Minibinder design against a type I restriction enzyme R protein N-terminal domain-containing protein

The target is a type I restriction enzyme R protein N-terminal domain-containing protein from Burkholderiales.

Target sequence, possibly one domain of the protein: MDHETLLAHLIEALGAITAPRFYETERGFQGALLAELHKAIPHHLLPEGAVIEQEYQKRLYGHGLTIRPDIIIHEPFDEARHDSRKDGNIAVIELKRDASQEGAVGDFESLIKMMEVLAYPMAIFINIASETTHVALVPEDWKGHITCLAVSLHDGKPQVISAALGMPAARVS

Starting binder sequence: GPDSQLTLRIPAQPARARRLAAATIRVQRARVAEDPDAVLDVAASERPLGTPDGLVEIVVHFHRRPR

Predicted structure:
Amino acid sequence: MDHETLLAHLIEALGAITAPRFYETERGFQGALLAELHKAIPHHLLPEGAVIEQEYQKRLYGHGLTIRPDIIIHEPFDEARHDSRKDGNIAVIELKRDASQEGAVGDFESLIKMMEVLAYPMAIFINIASETTHVALVPEDWKGHITCLAVSLHDGKPQVISAALGMPAARVS
Amino acid sequence: GPDSQLTLRIPAQPARARRLAAATIRVQRARVAEDPDAVLDVAASERPLGTPDGLVEIVVHFHRRPR
């Protein structure tokens, strides 16, 4: 499945979260999004053995770090099918509700490590209950590699904003 | 019955933004394909909000079929 098709399914899932209560907390939204992703992404469109998981602990061998991303799509490591833990990784999603600049930067750092160390081809940041994507805070070298979304509810109608879809934004400094 | 609506706002360029727009429409149309009374309306407009790339607003509107 190409990146645009996967993002379209993510947007489909986001568009199904219409109850205001799910926008009140990060974890409430995460639970709703996970359920909608299972509905929106048919298993036959994913590689065999691929799963959508939340809060799965990833150990970054050689870096002394452990990361537990909010939502991932991956094939769980299997020595019979994979040469390394870089194999079978599909997408990583970090969520924040109305993120501070510090919160967004922390999520970008985690996403970057998932891409660098575990070869995740898709990294997505979603700022919930906000119109701010925080894309300006993505390190310059990585602006073309992280999809930054903001999702908010307006009179029961979801709005999804993206600042850039894998392309560097022009900056004035 | 009440309508449902999703608004997507994305950069007007580059080509991958257009592919996302097309993929979004395709995915949403598949959702309503099994309901003979469901209608999917898609409206897109470019908003030149003072940025070099422009902004596309895509509104996907699900409602019952009017004539």

All structures and binding outcomes here are computed predictions, not measurements.

Trial 1. With R19->Y + L20->M, predicted affinity falls sharply against the starting design, which remains the baseline. Both positions lie in the binder's helix. Y19 still touches target E4 but has no charge to keep arginine's salt bridge. M20 holds on to target L7, A8 and L165 while losing leucine's contacts with E4 and I11. Either change could be responsible.

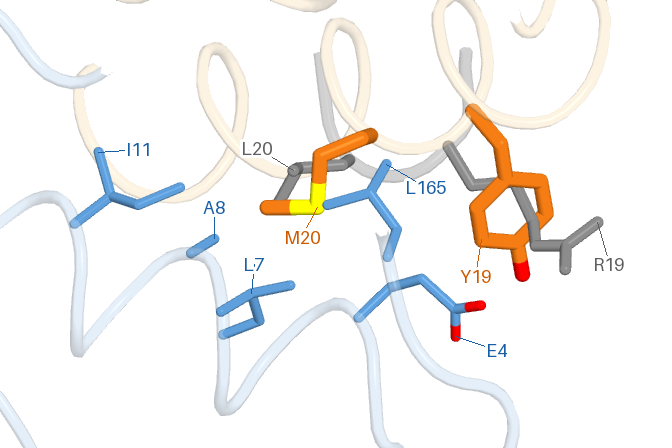
L20->M + R19->Y beside target E4, L7, A8, I11 and L165, with old side chains gray, new ones orange and target residues blue. Each close-up shows one of several predicted models, with close polar atoms joined by dashes; the text follows the consensus of the predictions, so the two can differ.

Trial 2. A17->S + L20->F is expected to be a weaker binder and is dropped. Helix position 17 only grazes target L165 with either side chain. F20 reaches just target L7 and I11, and binder R16 loses its salt bridge to target E4 and its packing against L165. The rigid ring may fit this aliphatic patch poorly, though its effect is not separated from the serine's.

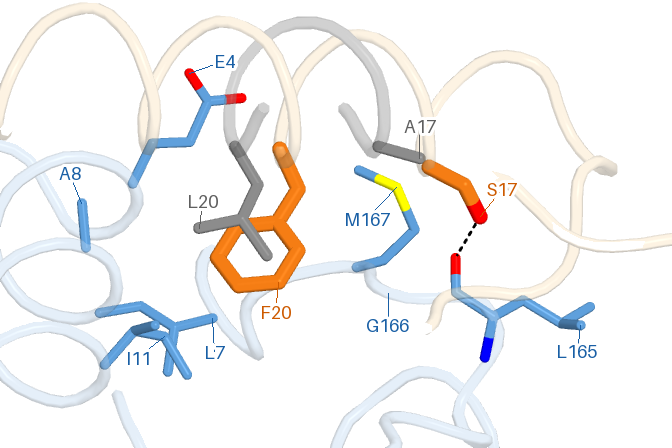
L20->F + A17->S near target E4, L7, A8, I11 and L165.

Trial 3. Predicted affinity decreases with Q28->M, so the baseline stays. In the helix, methionine lies against target E12, which glutamine scarcely reaches. Binder R31 stops packing against that glutamate and gains hydrogen bonds to the backbone of target K39 and A40. These added contacts do not explain the decline.

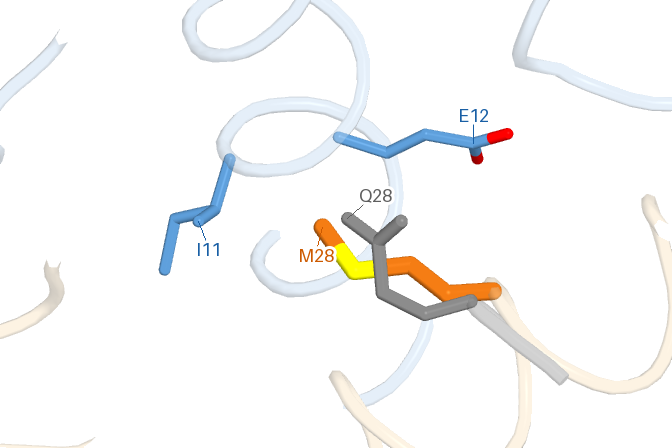
Q28->M beside target I11 and E12.

Trial 4. The modelled interaction gets weaker with R16->K + R19->V + A23->L, and none of these helix changes is kept. V19 and L23 both touch target E4, but both salt bridges to it disappear. K16 also loses arginine's hydrogen bond to the backbone of target L165 and only brushes L165 and M167. Nonpolar contact with an acidic residue probably cannot replace the lost polar bonds.

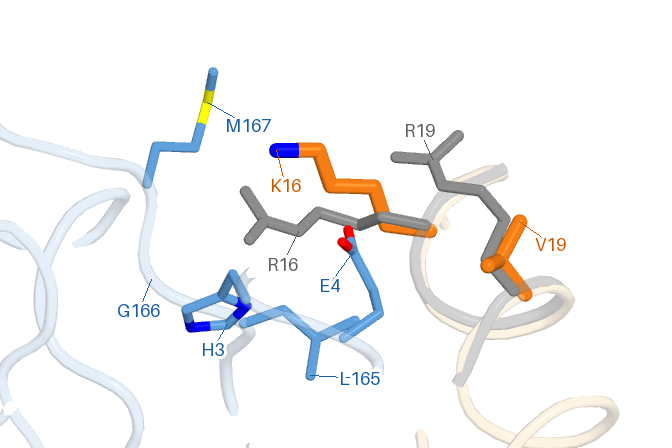
R16->K + R19->V near target H3, E4, L165, G166 and M167.

Trial 5. R9->A + A17->L + R26->K is expected to be a much weaker binder and is discarded. It cannot be placed reliably on the target, so its contacts are unknown. In the baseline, R9 in the first strand pairs with the backbone of target V160 and S162 and rests against I161, while helix residues 17 and 26 hardly meet the target. Losing the long side chain at position 9 is one possible cause.

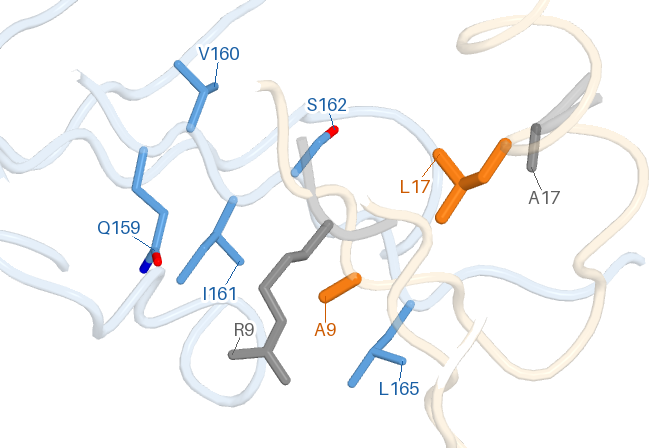
R9->A + A17->L with target Q159 to S162 and L165.

Trial 6. With L20->V + T24->A + Q28->M, predicted affinity rises, and all three helix changes enter the baseline. The smaller V20 keeps target E4, L7 and L165, while A24 takes over A8 and I11. M28 meets target E12, and binder R31 trades its packing there for a hydrogen bond to the backbone of target A40. Binder R16 gains packing against target E4. Since Q28->M alone is unfavorable in trial 3, the smaller side chains at 20 and 24 may let the helix seat better.

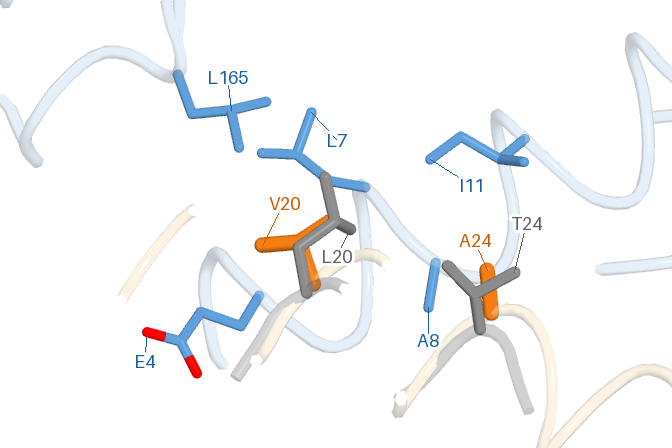
L20->V + T24->A beside target E4, L7, A8, I11 and L165.

Trial 7. A17->W leaves predicted affinity about the same and is not adopted. From the helix, tryptophan spreads over target S162, A164 and L165, where alanine makes almost no contact. Binder R16 meanwhile loses its salt bridge to target E4. The effects may cancel, or neither may matter much.

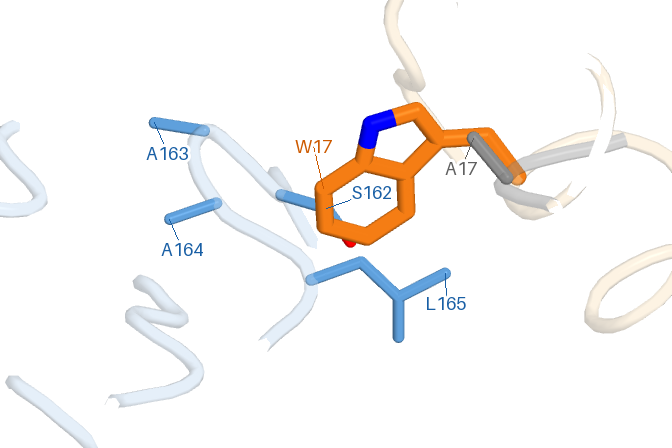
A17->W beside target S162 to L165.

Trial 8. After V20->L + V60->I, the modelled interaction gets much weaker, and the baseline stands. L20 gains target A8 and I11 but leaves E4. Binder L8 loses target I11, and binder R16 loses its packing and salt bridge with target E4. Position 60, in the third strand, has no lasting target contact either way. Two larger side chains together might shift the binder's helix against its sheet, but neither can be blamed alone.

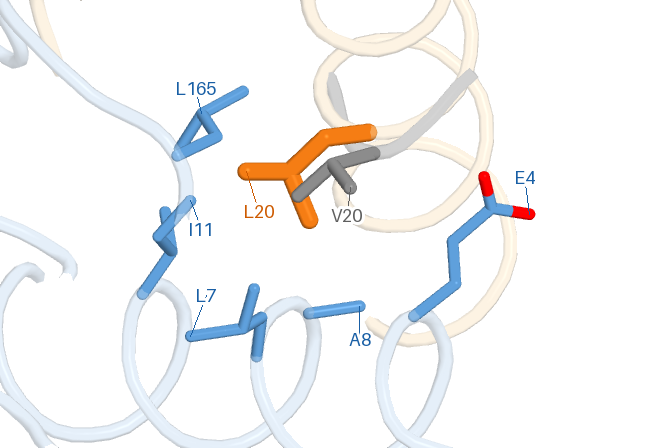
V20->L among target E4, L7, A8, I11 and L165.

Trial 9. Predicted affinity increases with Q13->G + A44->V, which becomes the baseline. Neither position 13, in a loop, nor 44, in the second strand, steadily touches the target before or after. Binder L6 and L8 even lose target G15 and I11, respectively, so the contacts do not explain the gain. Glycine might ease the turn into the helix, and valine generally suits a strand.

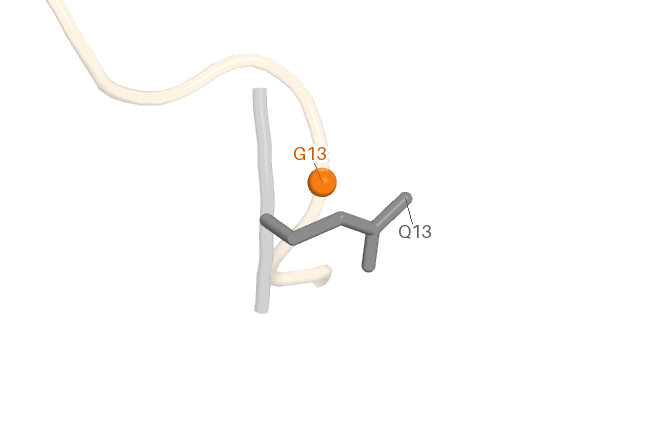
Q13->G, with no target residue close enough to draw.

Trial 10. R31->I makes predicted affinity fall steeply, so arginine stays. In the baseline this helix residue forms a salt bridge with target E12, which a short, nonpolar isoleucine cannot do, and the variant has no dependable bound arrangement. As the only change, it points to a need for arginine's charge, reach or both.

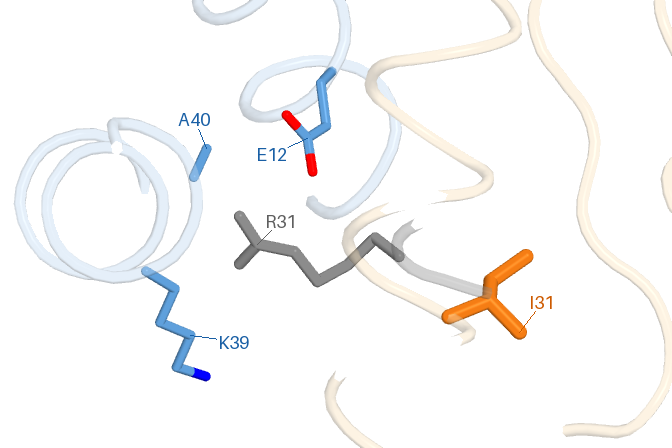
R31->I overlaid on the baseline pose, near target E12, K39 and A40.

Trial 11. R16->H + R31->I is expected to be a far weaker binder and is set aside. No trustworthy complex emerges. Besides removing the partner of target E12, it shortens binder residue 16, whose arginine reaches target E4, M167 and the backbone of L165 and G166. R31->I is already very damaging alone, so little can be learned about histidine.

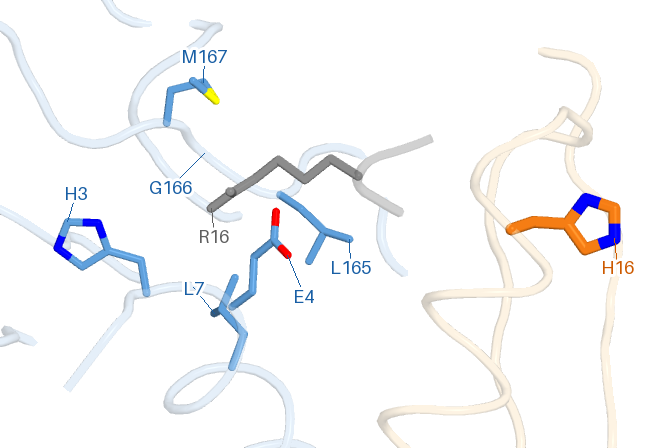
R16->H overlaid on the baseline pose, near target E4 and L165 to M167.

Trial 12. With I10->R + R19->Y, predicted affinity decreases greatly, and neither change is kept. The variant's position on the target is uncertain. In the baseline, strand residue I10 only skims target S162, while R19 forms a salt bridge with target E4. Both this trial and trial 1 put tyrosine at 19, suggesting that the charge matters, but each carries a second change.

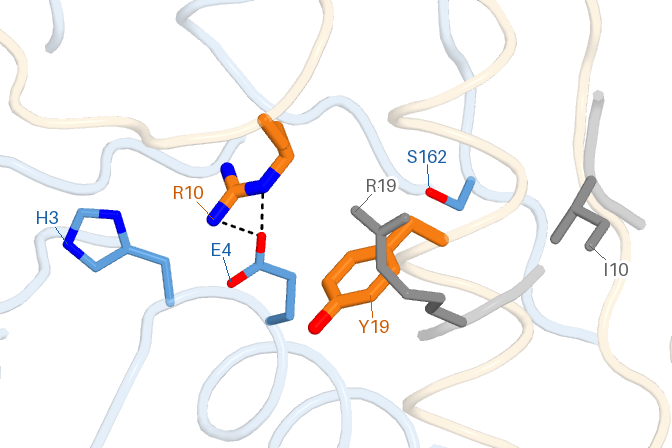
R19->Y + I10->R with target H3, E4 and S162.

Trial 13. T7->D + R9->D + R16->L makes the modelled interaction far weaker and is rejected. The binder finds no convincing placement. Baseline T7 and R9 pair with the backbone of the target strand from P158 to S162, and their side chains cover target Q159 and I161. Aspartate is a poor strand former and may undermine that pairing, while leucine cannot supply the side-chain hydrogen bonds of binder R16.

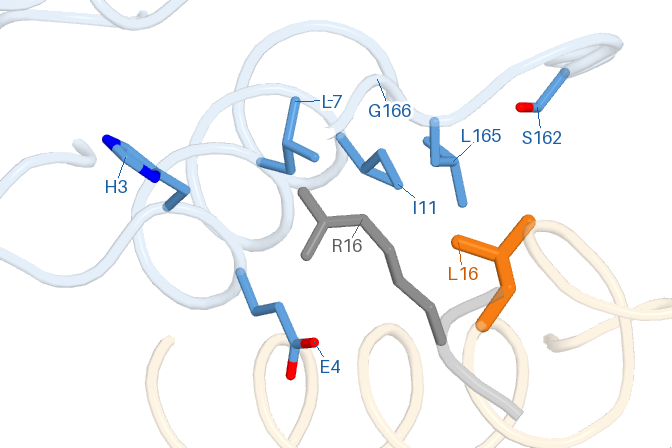
R16->L overlaid on the baseline pose, near target E4, L7, L165 and G166.

Trial 14. With P11->I, predicted affinity rises sharply, and the change joins the baseline. Proline, in the binder's first strand, lacks a backbone NH and makes only glancing contact with target S162 and A163. Isoleucine forms backbone hydrogen bonds with target S162 and A164 and sits against A163, so longer strand pairing is the likely reason. Binder L6 and L8 also recover target G15 and I11. Binder R16 gives up target E4 and the L165 backbone and gains the backbone of G144, so its salt bridge appears dispensable here.

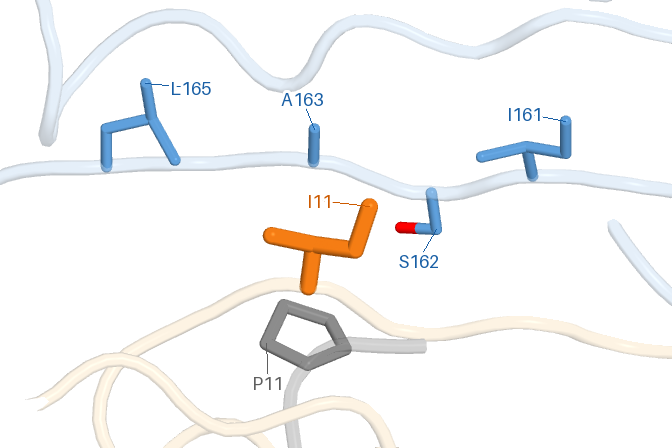
Binder P11->I beside target I161, S162, A163 and L165.

Trial 15. Predicted affinity falls a long way with L8->K + R16->Q, leaving the baseline unchanged. In the first strand, K8 keeps target I11 but loses V160, and it brings a charge to a hydrophobic surface. Q16 bonds to the backbone of target L165 in place of G144 and G166. Binder A12 and V20 gain contact with target L165 as binder L55 loses it, and binder R19 stops packing against target E4. Burying lysine or shortening residue 16 could each be costly.

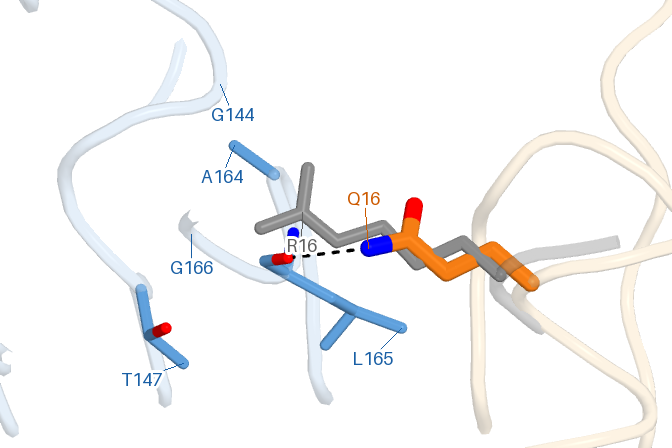
R16->Q near target G144, T147 and A164 to G166.

Trial 16. For T7->E + R9->P + R26->I, the modelled interaction gets much weaker, and the changes are dropped. Positions 7 and 9 lose their backbone hydrogen bonds to target P158, V160 and S162, although P9 touches Q159 and I161. I26 loses arginine's hydrogen bond to target T5. Binder I11 also lets go of target A163, and binder R16 of target G144 and A164. Proline interrupting the paired strand is a plausible cause, though it is not tested alone.

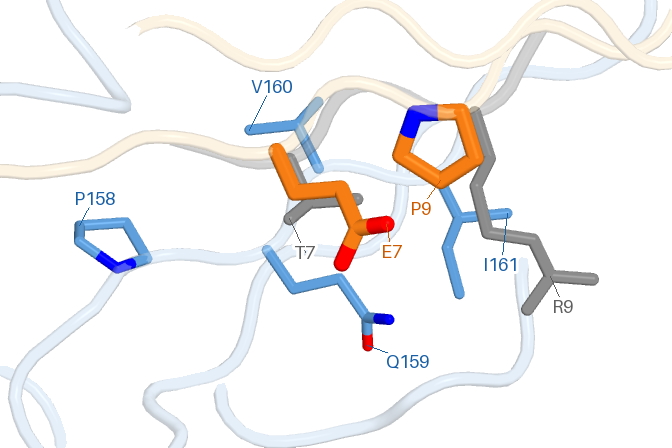
R9->P + T7->E along target P158 to I161.

Trial 17. P2->A + V20->L + R47->Y has little effect on predicted affinity and is not carried forward. Loop position 2 and second-strand position 47 make no steady target contact. L20 adds target I11 to valine's contact with L7, while binder R16 loses target A164. Leucine is tolerated here, suggesting that the drop in trial 8 depends on V60->I or on the surrounding sequence.

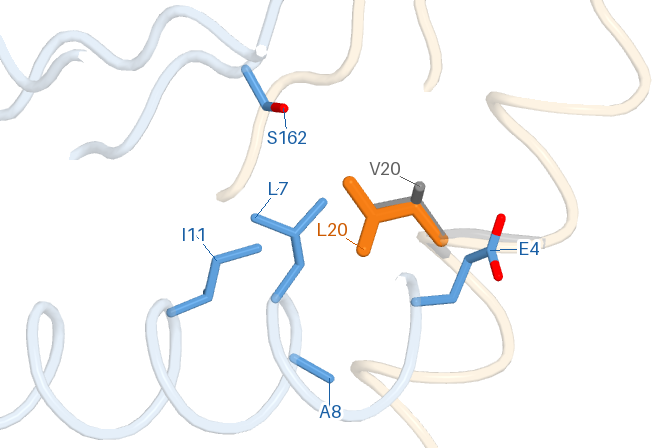
V20->L near target E4, L7, A8, I11 and S162.

Trial 18. With E46->G + T51->D + H61->R, the modelled interaction is essentially unchanged, and the baseline is retained. The positions lie in the second strand, a loop and the third strand. None holds a target contact before or after, which fits the outcome.

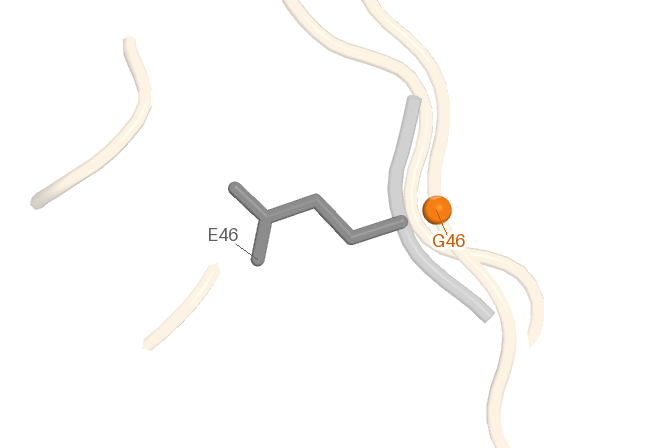
E46->G, with no target residue close enough to draw.

The best design is that of trial 14, which is expected to be a much stronger binder than the start and has a confidently predicted interface. It carries P11->I + Q13->G + L20->V + T24->A + Q28->M + A44->V.

Final binder sequence: GPDSQLTLRIIAGPARARRVAAAAIRVMRARVAEDPDAVLDVAVSERPLGTPDGLVEIVVHFHRRPR

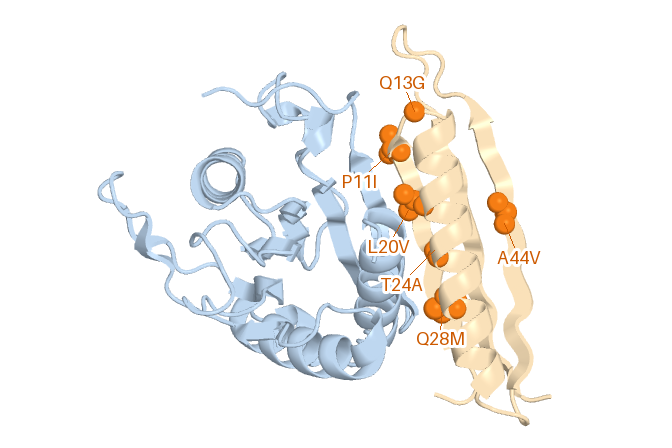
The final complex, with the target pale blue, the binder pale orange and side chains that differ from the start as orange spheres.

The predictions favor a binder whose residues 5 to 11 run along target K157 to A164, with backbone hydrogen bonds from binder positions 7, 9 and 11. Strand-compatible residues such as T7, R9 and I11 suit these sites, and replacing proline at 11 gives the clearest predicted gain. Binder L6 and L8 add hydrophobic contact with target G15, P158, I11 and V160.

On the binder's helix, the predictions favor arginine at 31 for target E12 and, on evidence from combined changes, at 19 for target E4 and at 16 for the target backbone around G166. Between them, compact nonpolar residues such as binder V20, A24 and V27 suit the target helix around L7 and A8, and leucine at 20 is sometimes tolerated. Binder M28 is favored only in combination, and G13 and V44 help as a pair without steady target contact. The predictions argue against proline in the paired strand and against removing R31. Less certainly, they disfavor replacing R16 or R19, acidic residues at 7 and 9, a charge at 8 and an aromatic ring at 20.